Biochemist: The target is a winged helix-turn-helix domain-containing protein from Methanobrevibacter, possibly just one domain of it. Its sequence is: MLFDIPLCTIIEDEEISDEELEKLLDELEDLTDEKQDMEIISLLSRSKKRLEVLESLKNENKIPSVISKDINDSSHHISKYLKTLKESGLVVCLNENDKRYRYYSITPKGTKYLNIVKNKK

The binder is a nanobody, numbered sequentially along its chain, and it starts as: EVQLLESGGGLVQPGGSLRLSCAASGRIDGFDALAWFRQAPGKERELVSEINRGGGTNYADSVKGRFTISRDNSKNTLYLQMNSLKPEDTAVYYCNALVESPEGPVDYWGQGTLVTVSS

How does it sit on the target?

Structural biologist: It has no placement we can trust. Every structure and outcome here is a prediction, and none rests on a binding measurement. Each trial mutates the incumbent, the best design so far, and is compared with it.

Biochemist: The first trial is N52D, in the nanobody's CDR2. What happens?

Structural biologist: It scores below the starting design. An amide becomes a negatively charged carboxylate of similar size, but neither version docks convincingly, so contacts cannot tell us why.

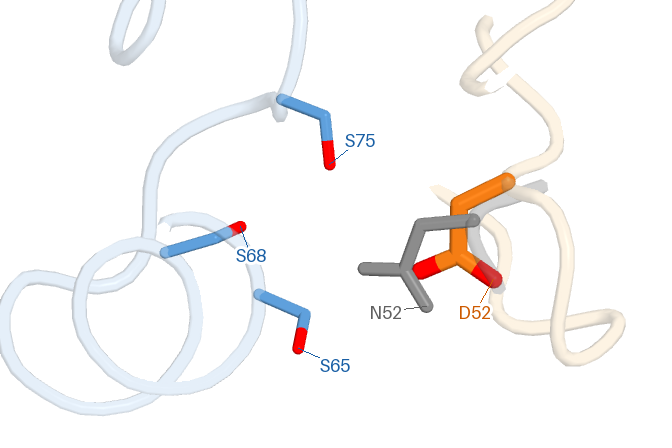
N52D near target S65, S68 and S75, with the old side chain gray, the new one orange and target residues blue. These views use one predicted model apiece and draw its polar contacts as dashes; the text counts only contacts that most of the models share.

Biochemist: What about S101E, in CDR3?

Structural biologist: That comes out behind in the prediction. A small hydroxyl side chain gives way to a longer, acidic one, and the placement remains too uncertain to interpret.

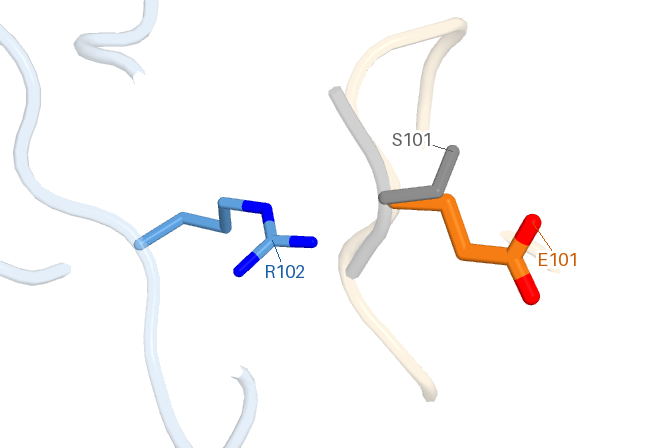
The binder's S101E mutation, with target R102.

Biochemist: And E100L, next door?

Structural biologist: It is inferior by the score. Trading the charge for a hydrophobic side chain still yields no reliable pose, so the starting design remains the incumbent.

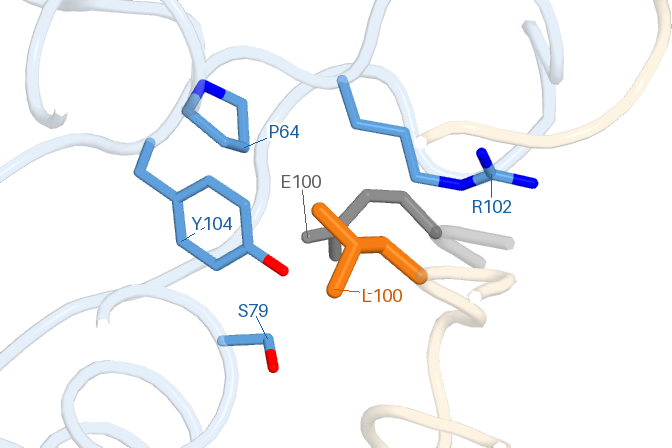
E100L beside target P64, S79, R102 and Y104.

Biochemist: Back in CDR2, what does G54L do?

Structural biologist: It is expected to help, and becomes the incumbent. The nanobody now has a credible pose, with the leucine resting against S65 and V66 in a target helix. Glycine has no side chain to offer there, so the added hydrophobic surface plausibly gives the loop a foothold.

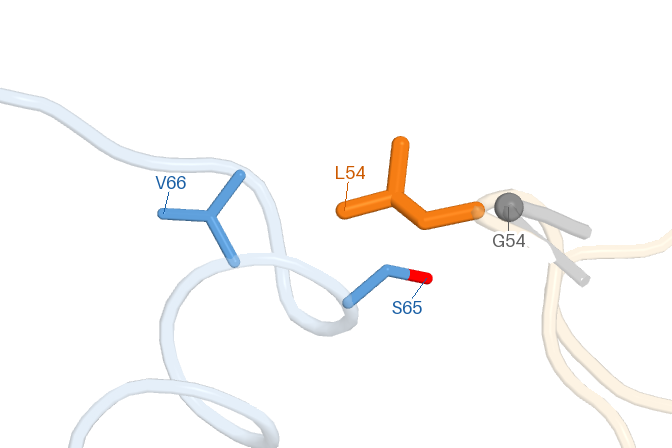
G54L with target S65 and V66.

Biochemist: With that leucine in place, how does N58Y fare?

Structural biologist: This CDR2 mutation scores above the incumbent and is carried forward. The asparagine lies against target S74, while the tyrosine reaches both S74 and H77. The binder's L47 also meets H77, although its P102 loses touch with target E96. A broad aromatic ring probably covers this junction of loop and helix better than a short amide.

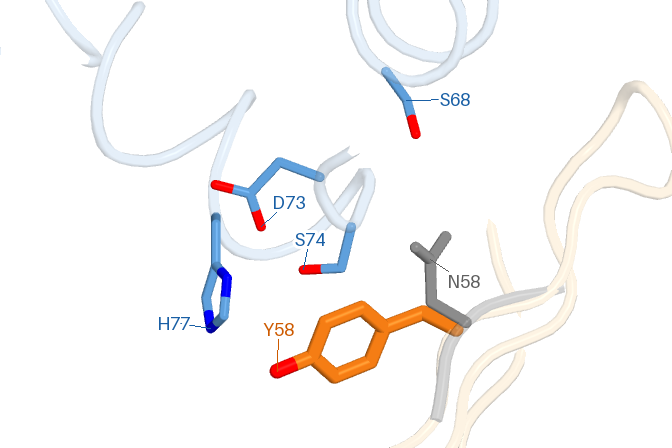
N58Y among target S68, D73, S74 and H77.

Biochemist: Next is L98N, in CDR3.

Structural biologist: The mutation is expected to reduce affinity. Leucine sits against target H76, whereas asparagine only grazes H76 and S79. The hydrogen bonds from the binder's E50 and N96 to H76 also vanish. I infer that the leucine helps seat the histidine where those polar partners can reach it.

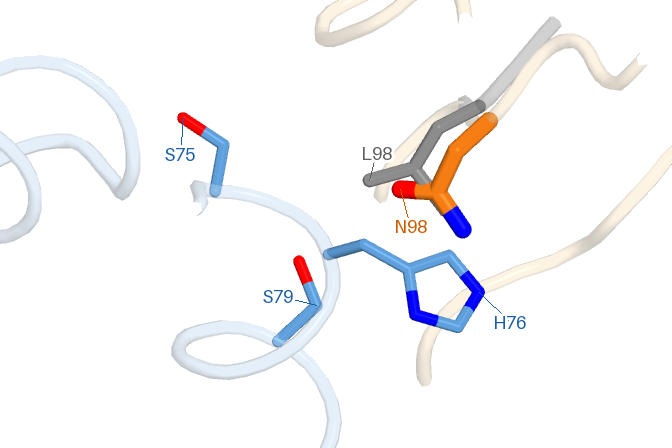
L98N alongside target S75, H76 and S79.

Biochemist: What if position 52 takes a valine, N52V?

Structural biologist: The variant comes out behind in the prediction. Asparagine hydrogen-bonds to target S75, which valine can only brush. The binder's R53 also loses contact with target Y101, and its L54 with S65 and V66. That suggests the branched, nonpolar side chain unsettles the neighbouring stretch of CDR2, beyond removing one bond.

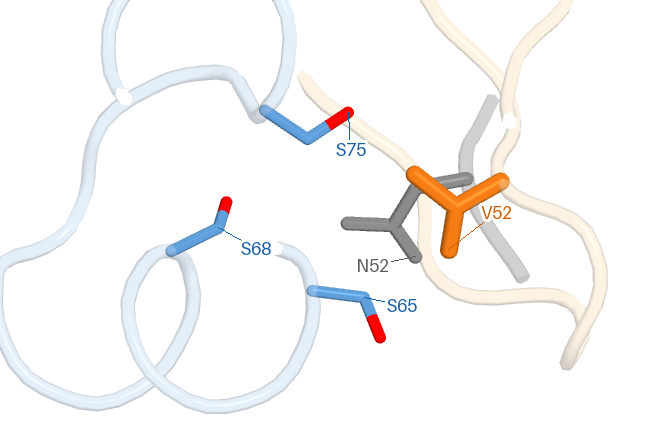
N52V with target S65, S68 and S75.

Biochemist: Over in CDR1, what about G30F?

Structural biologist: It scores about level with the incumbent, which stays. Glycine has no consistent partner, while phenylalanine leans on R100 in a target loop, and the binder's N52 picks up target S65. Aromatic rings can pair well with arginine, but these extra contacts bring no net gain.

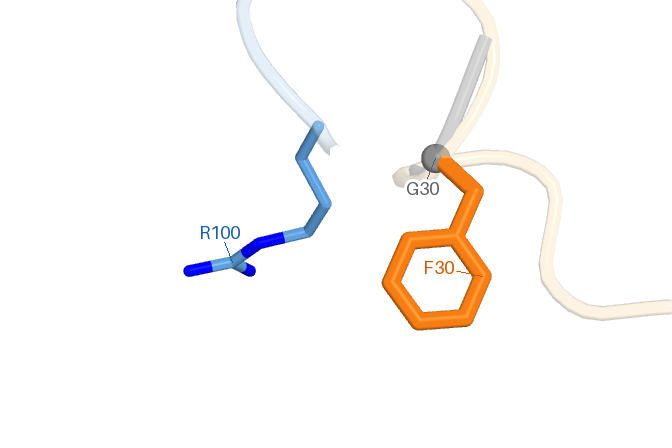
G30F and target R100.

Biochemist: And G30Y?

Structural biologist: Again the predicted outcome is essentially unchanged, so glycine remains. The tyrosine only skims target K99, and the binder's P102 regains its contact with target E96. Position 30 seems to lie at the rim, with room for a ring but little use for one.

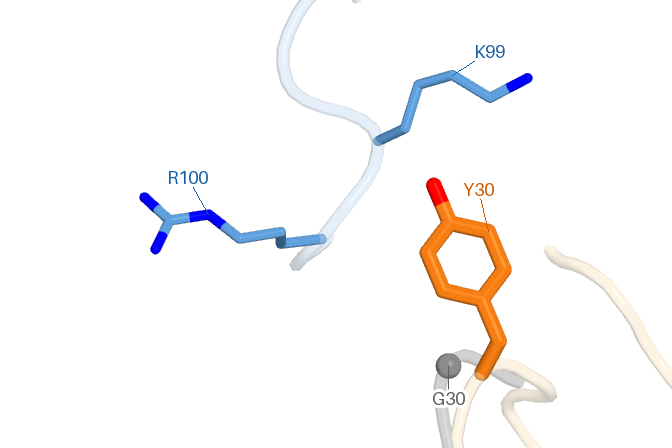
G30Y near target K99 and R100.

Biochemist: Now E100I, in CDR3. How does it compare?

Structural biologist: It is superior by the score, and we keep it. Glutamate lies against target P64 and R102 and hydrogen-bonds to S79 and Y104. Isoleucine gives up those bonds, fits against P64 and S79, and hydrogen-bonds to R102 through its backbone. The binder's P102 meets target E96, while its N52 loses the bond to S75.

Nonpolar packing beside the proline may be worth more than holding a charge there. Hydrophobicity alone is not a sufficient explanation, though, since leucine scores below glutamate in the starting design. Either shape or the established pose could account for the difference.

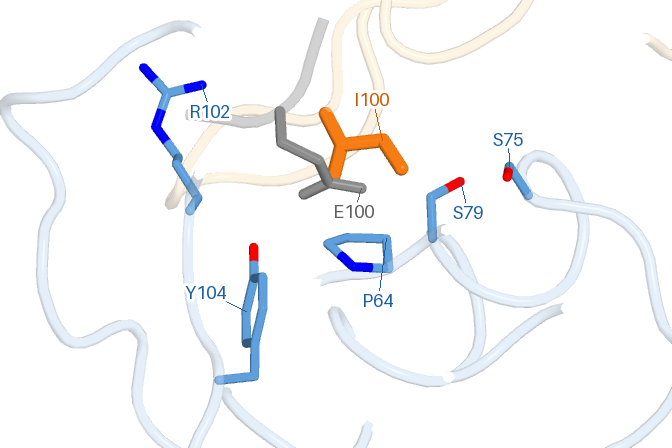
E100I surrounded by target P64, S75, S79, R102 and Y104.

Biochemist: Further along CDR3, what does D107G do?

Structural biologist: It scores far below the incumbent. The aspartate makes only glancing contact with target H76, yet with glycine the whole nanobody loses its reliable placement. So light a contact does not explain so large an effect.

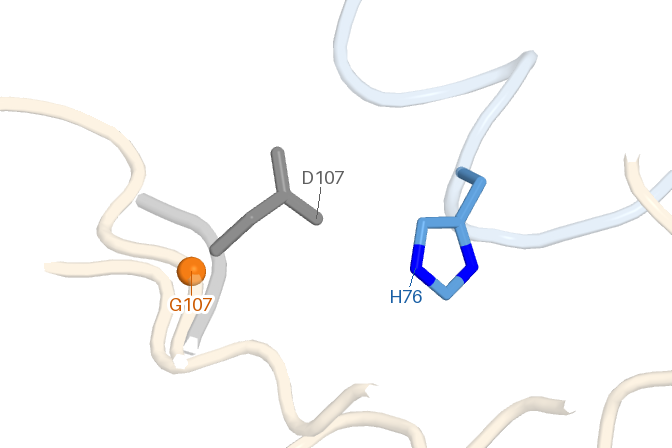
D107G near target H76, with the variant laid onto the earlier design's pose.

Biochemist: And D107Q, which keeps a polar side chain?

Structural biologist: That too falls far behind in the prediction, with no dependable pose. Glycine's flexibility therefore cannot be the common cause. Both replacements remove a short carboxylate, which may be needed beside target H76 or to shape CDR3.

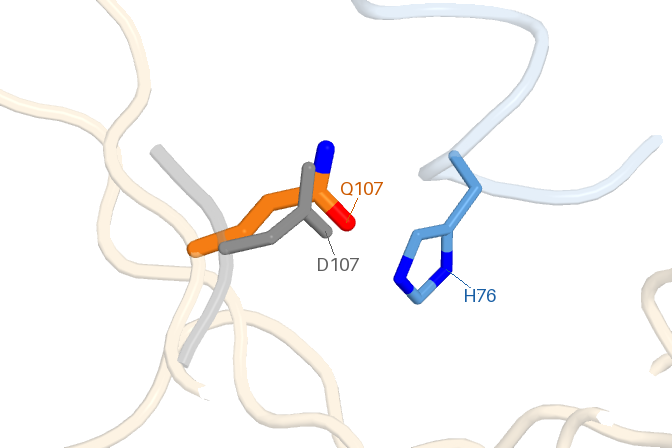
D107Q and target H76, with the variant superposed on the earlier design's pose.

Biochemist: The next trial combines N52D and R53I in CDR2 with V99Y and V106E in CDR3. What is the result?

Structural biologist: Together they are expected to enhance affinity, and all four enter the incumbent. The binder's R53 lies against target R100 and Y101 and hydrogen-bonds to the R100 backbone, but it also brings two positive charges close together. Isoleucine keeps just the Y101 contact, giving up the bond and removing the likely repulsion. Tyrosine at binder position 99 rests on target R102, which valine hardly reaches.

Position 52 touches target S65 with either side chain, and position 106 has no steady partner before or after. The shift toward negative charge may suit this basic target loop, but no single mutation can take the credit. N52D alone, remember, scores below the starting design.

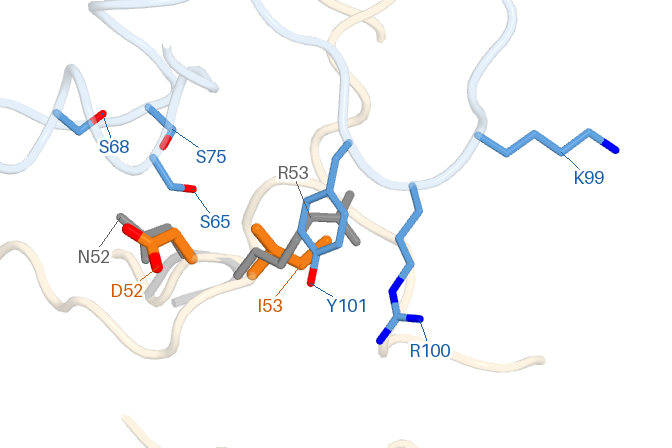
R53I and N52D with target S65, S68, S75, K99, R100 and Y101.

Biochemist: How does L98H do in that background?

Structural biologist: It is expected to hurt. Leucine now contacts both S75 and H76 of the target. Histidine keeps H76 and adds a hydrogen bond to S79, but loses S75, and the incumbent's hydrogen bond from D107 to target H76 disappears. As with asparagine, a polar replacement seems to disturb the bonding around H76.

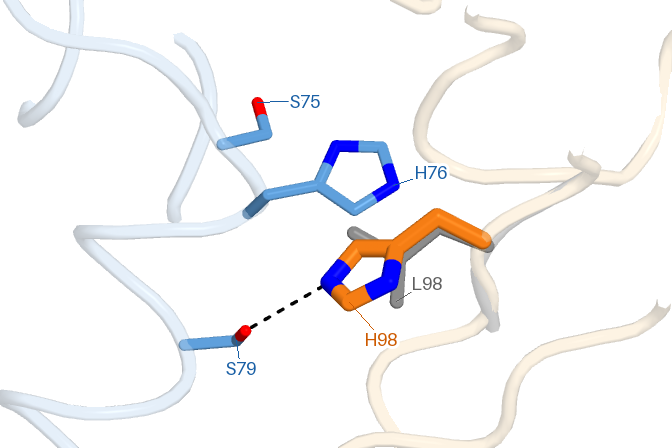
L98H beside target S75, H76 and S79.

Biochemist: What about D32T and A35Q in CDR1, together with L98R and S101L in CDR3?

Structural biologist: That set is far inferior by the score, and no trustworthy pose survives. In the incumbent, D32 forms a salt bridge with target R102 and L98 lies against S75 and H76, while A35 and S101 only brush target H76 and Y104, respectively. Losing the bridge or putting a charge in leucine's place could each be costly, but the four effects cannot be separated.

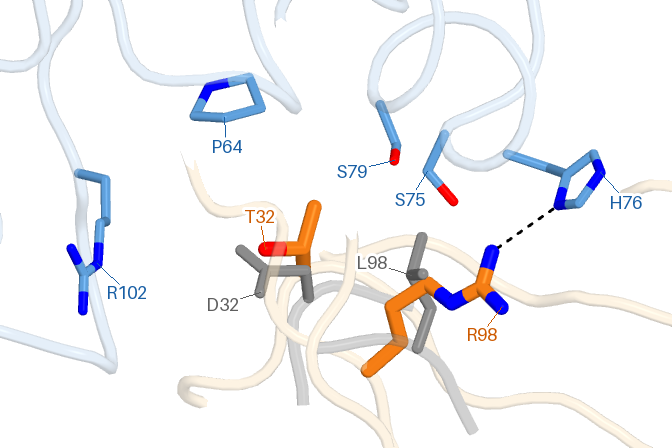
L98R and D32T with target P64, S75, H76, S79 and R102.

Biochemist: And S101G by itself?

Structural biologist: It scores about the same, so serine stays. Serine grazes target Y104, and glycine grazes both Y104 and R102. The binder's D29 gains a backbone hydrogen bond to target R100, without evident benefit. The serine hydroxyl appears to contribute little.

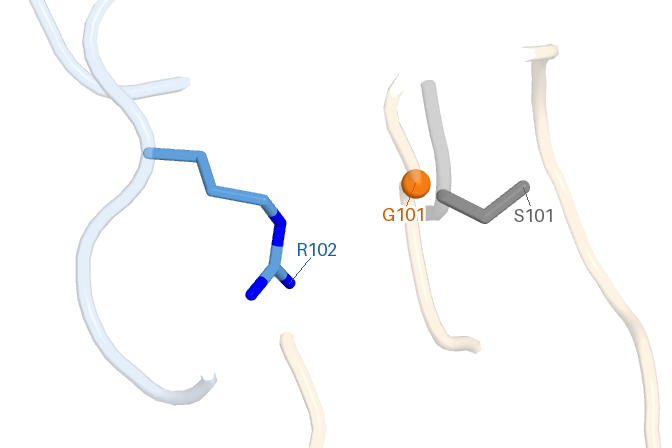
S101G near target R102.

Biochemist: What does G30D bring to CDR1?

Structural biologist: It comes out neither ahead nor behind in the prediction, and is not carried forward. Glycine only skims target K99, whereas aspartate forms a salt bridge with target R100. At an exposed rim, water competes for both charges, which may be why the pairing earns nothing.

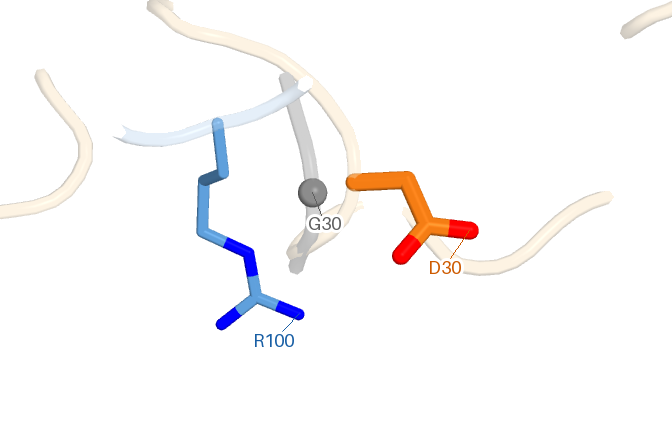
G30D paired with target R100.

Biochemist: Then G30D again, this time with D52N, Y58L and I100E?

Structural biologist: The combination scores far below the incumbent. Here the binder's D30 finds no steady partner, and its position 52 still touches target S65. Leucine at 58 keeps target D73 but loses S74, both of which tyrosine covers. Glutamate at 100 retains the P64 contact and the backbone bond to target R102, rests against R102 in place of S79, and recovers hydrogen bonds to S79 and Y104.

Meanwhile, the binder's E50 and N96 lose their hydrogen bonds to target H76, although its D107 gains packing there. Disruption around that histidine is again a plausible cause, but I cannot assign it to one mutation.

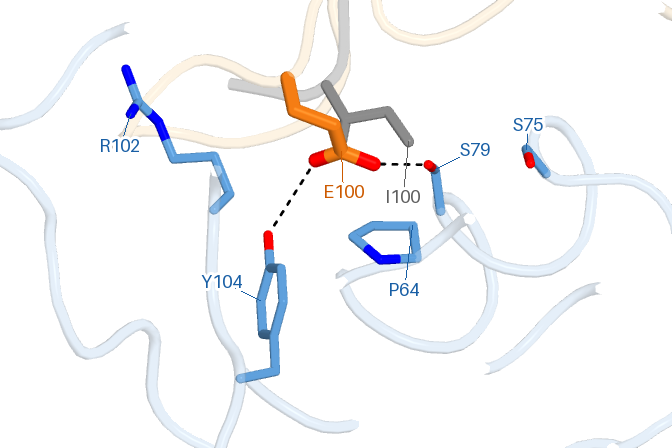
I100E with target P64, S75, S79, R102 and Y104.

Biochemist: Which design is best overall?

Structural biologist: The one carrying N52D, R53I, G54L, N58Y, V99Y, E100I and V106E. It scores far above the start, though its predicted interface is only moderately confident. Its sequence is: EVQLLESGGGLVQPGGSLRLSCAASGRIDGFDALAWFRQAPGKERELVSEIDILGGTYYADSVKGRFTISRDNSKNTLYLQMNSLKPEDTAVYYCNALYISPEGPEDYWGQGTLVTVSS

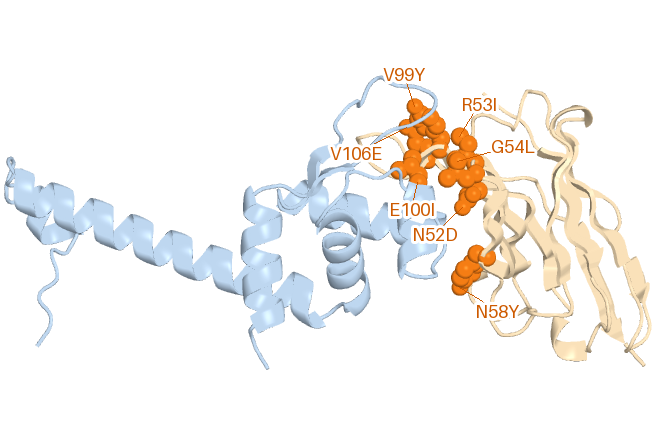
The whole final complex, with the target pale blue, the binder pale orange and side chains that differ from the start as orange spheres.

Biochemist: So what does this target want from a binder?

Structural biologist: The predictions favor a mixed polar and hydrophobic site around target H76. The binder's E50, N96 and D107 hydrogen-bond to it, with E50 also bonding to S75, while L98 and framework F37 pack against it. Leucine at 98 and aspartate at 107 outscore every replacement tried.

Around that center, they favor nonpolar or aromatic side chains: the binder's L54 on target I63 and S65, Y58 on D73 and S74, and I100 on P64 and S79. Each has support from a single mutation. Toward the target's basic loop, the binder's D32 pairs with R102, its Y99 rests on that same arginine, and its I53 meets Y101, though none of these is tested alone.

The predictions argue against polar residues at binder position 98, loss of the aspartate at 107, valine at 52 and, more tentatively, positive charge facing target R100. Extra contacts at position 30 bring no gain, and new hydrogen bonds look like a poor trade when those to target H76 are lost.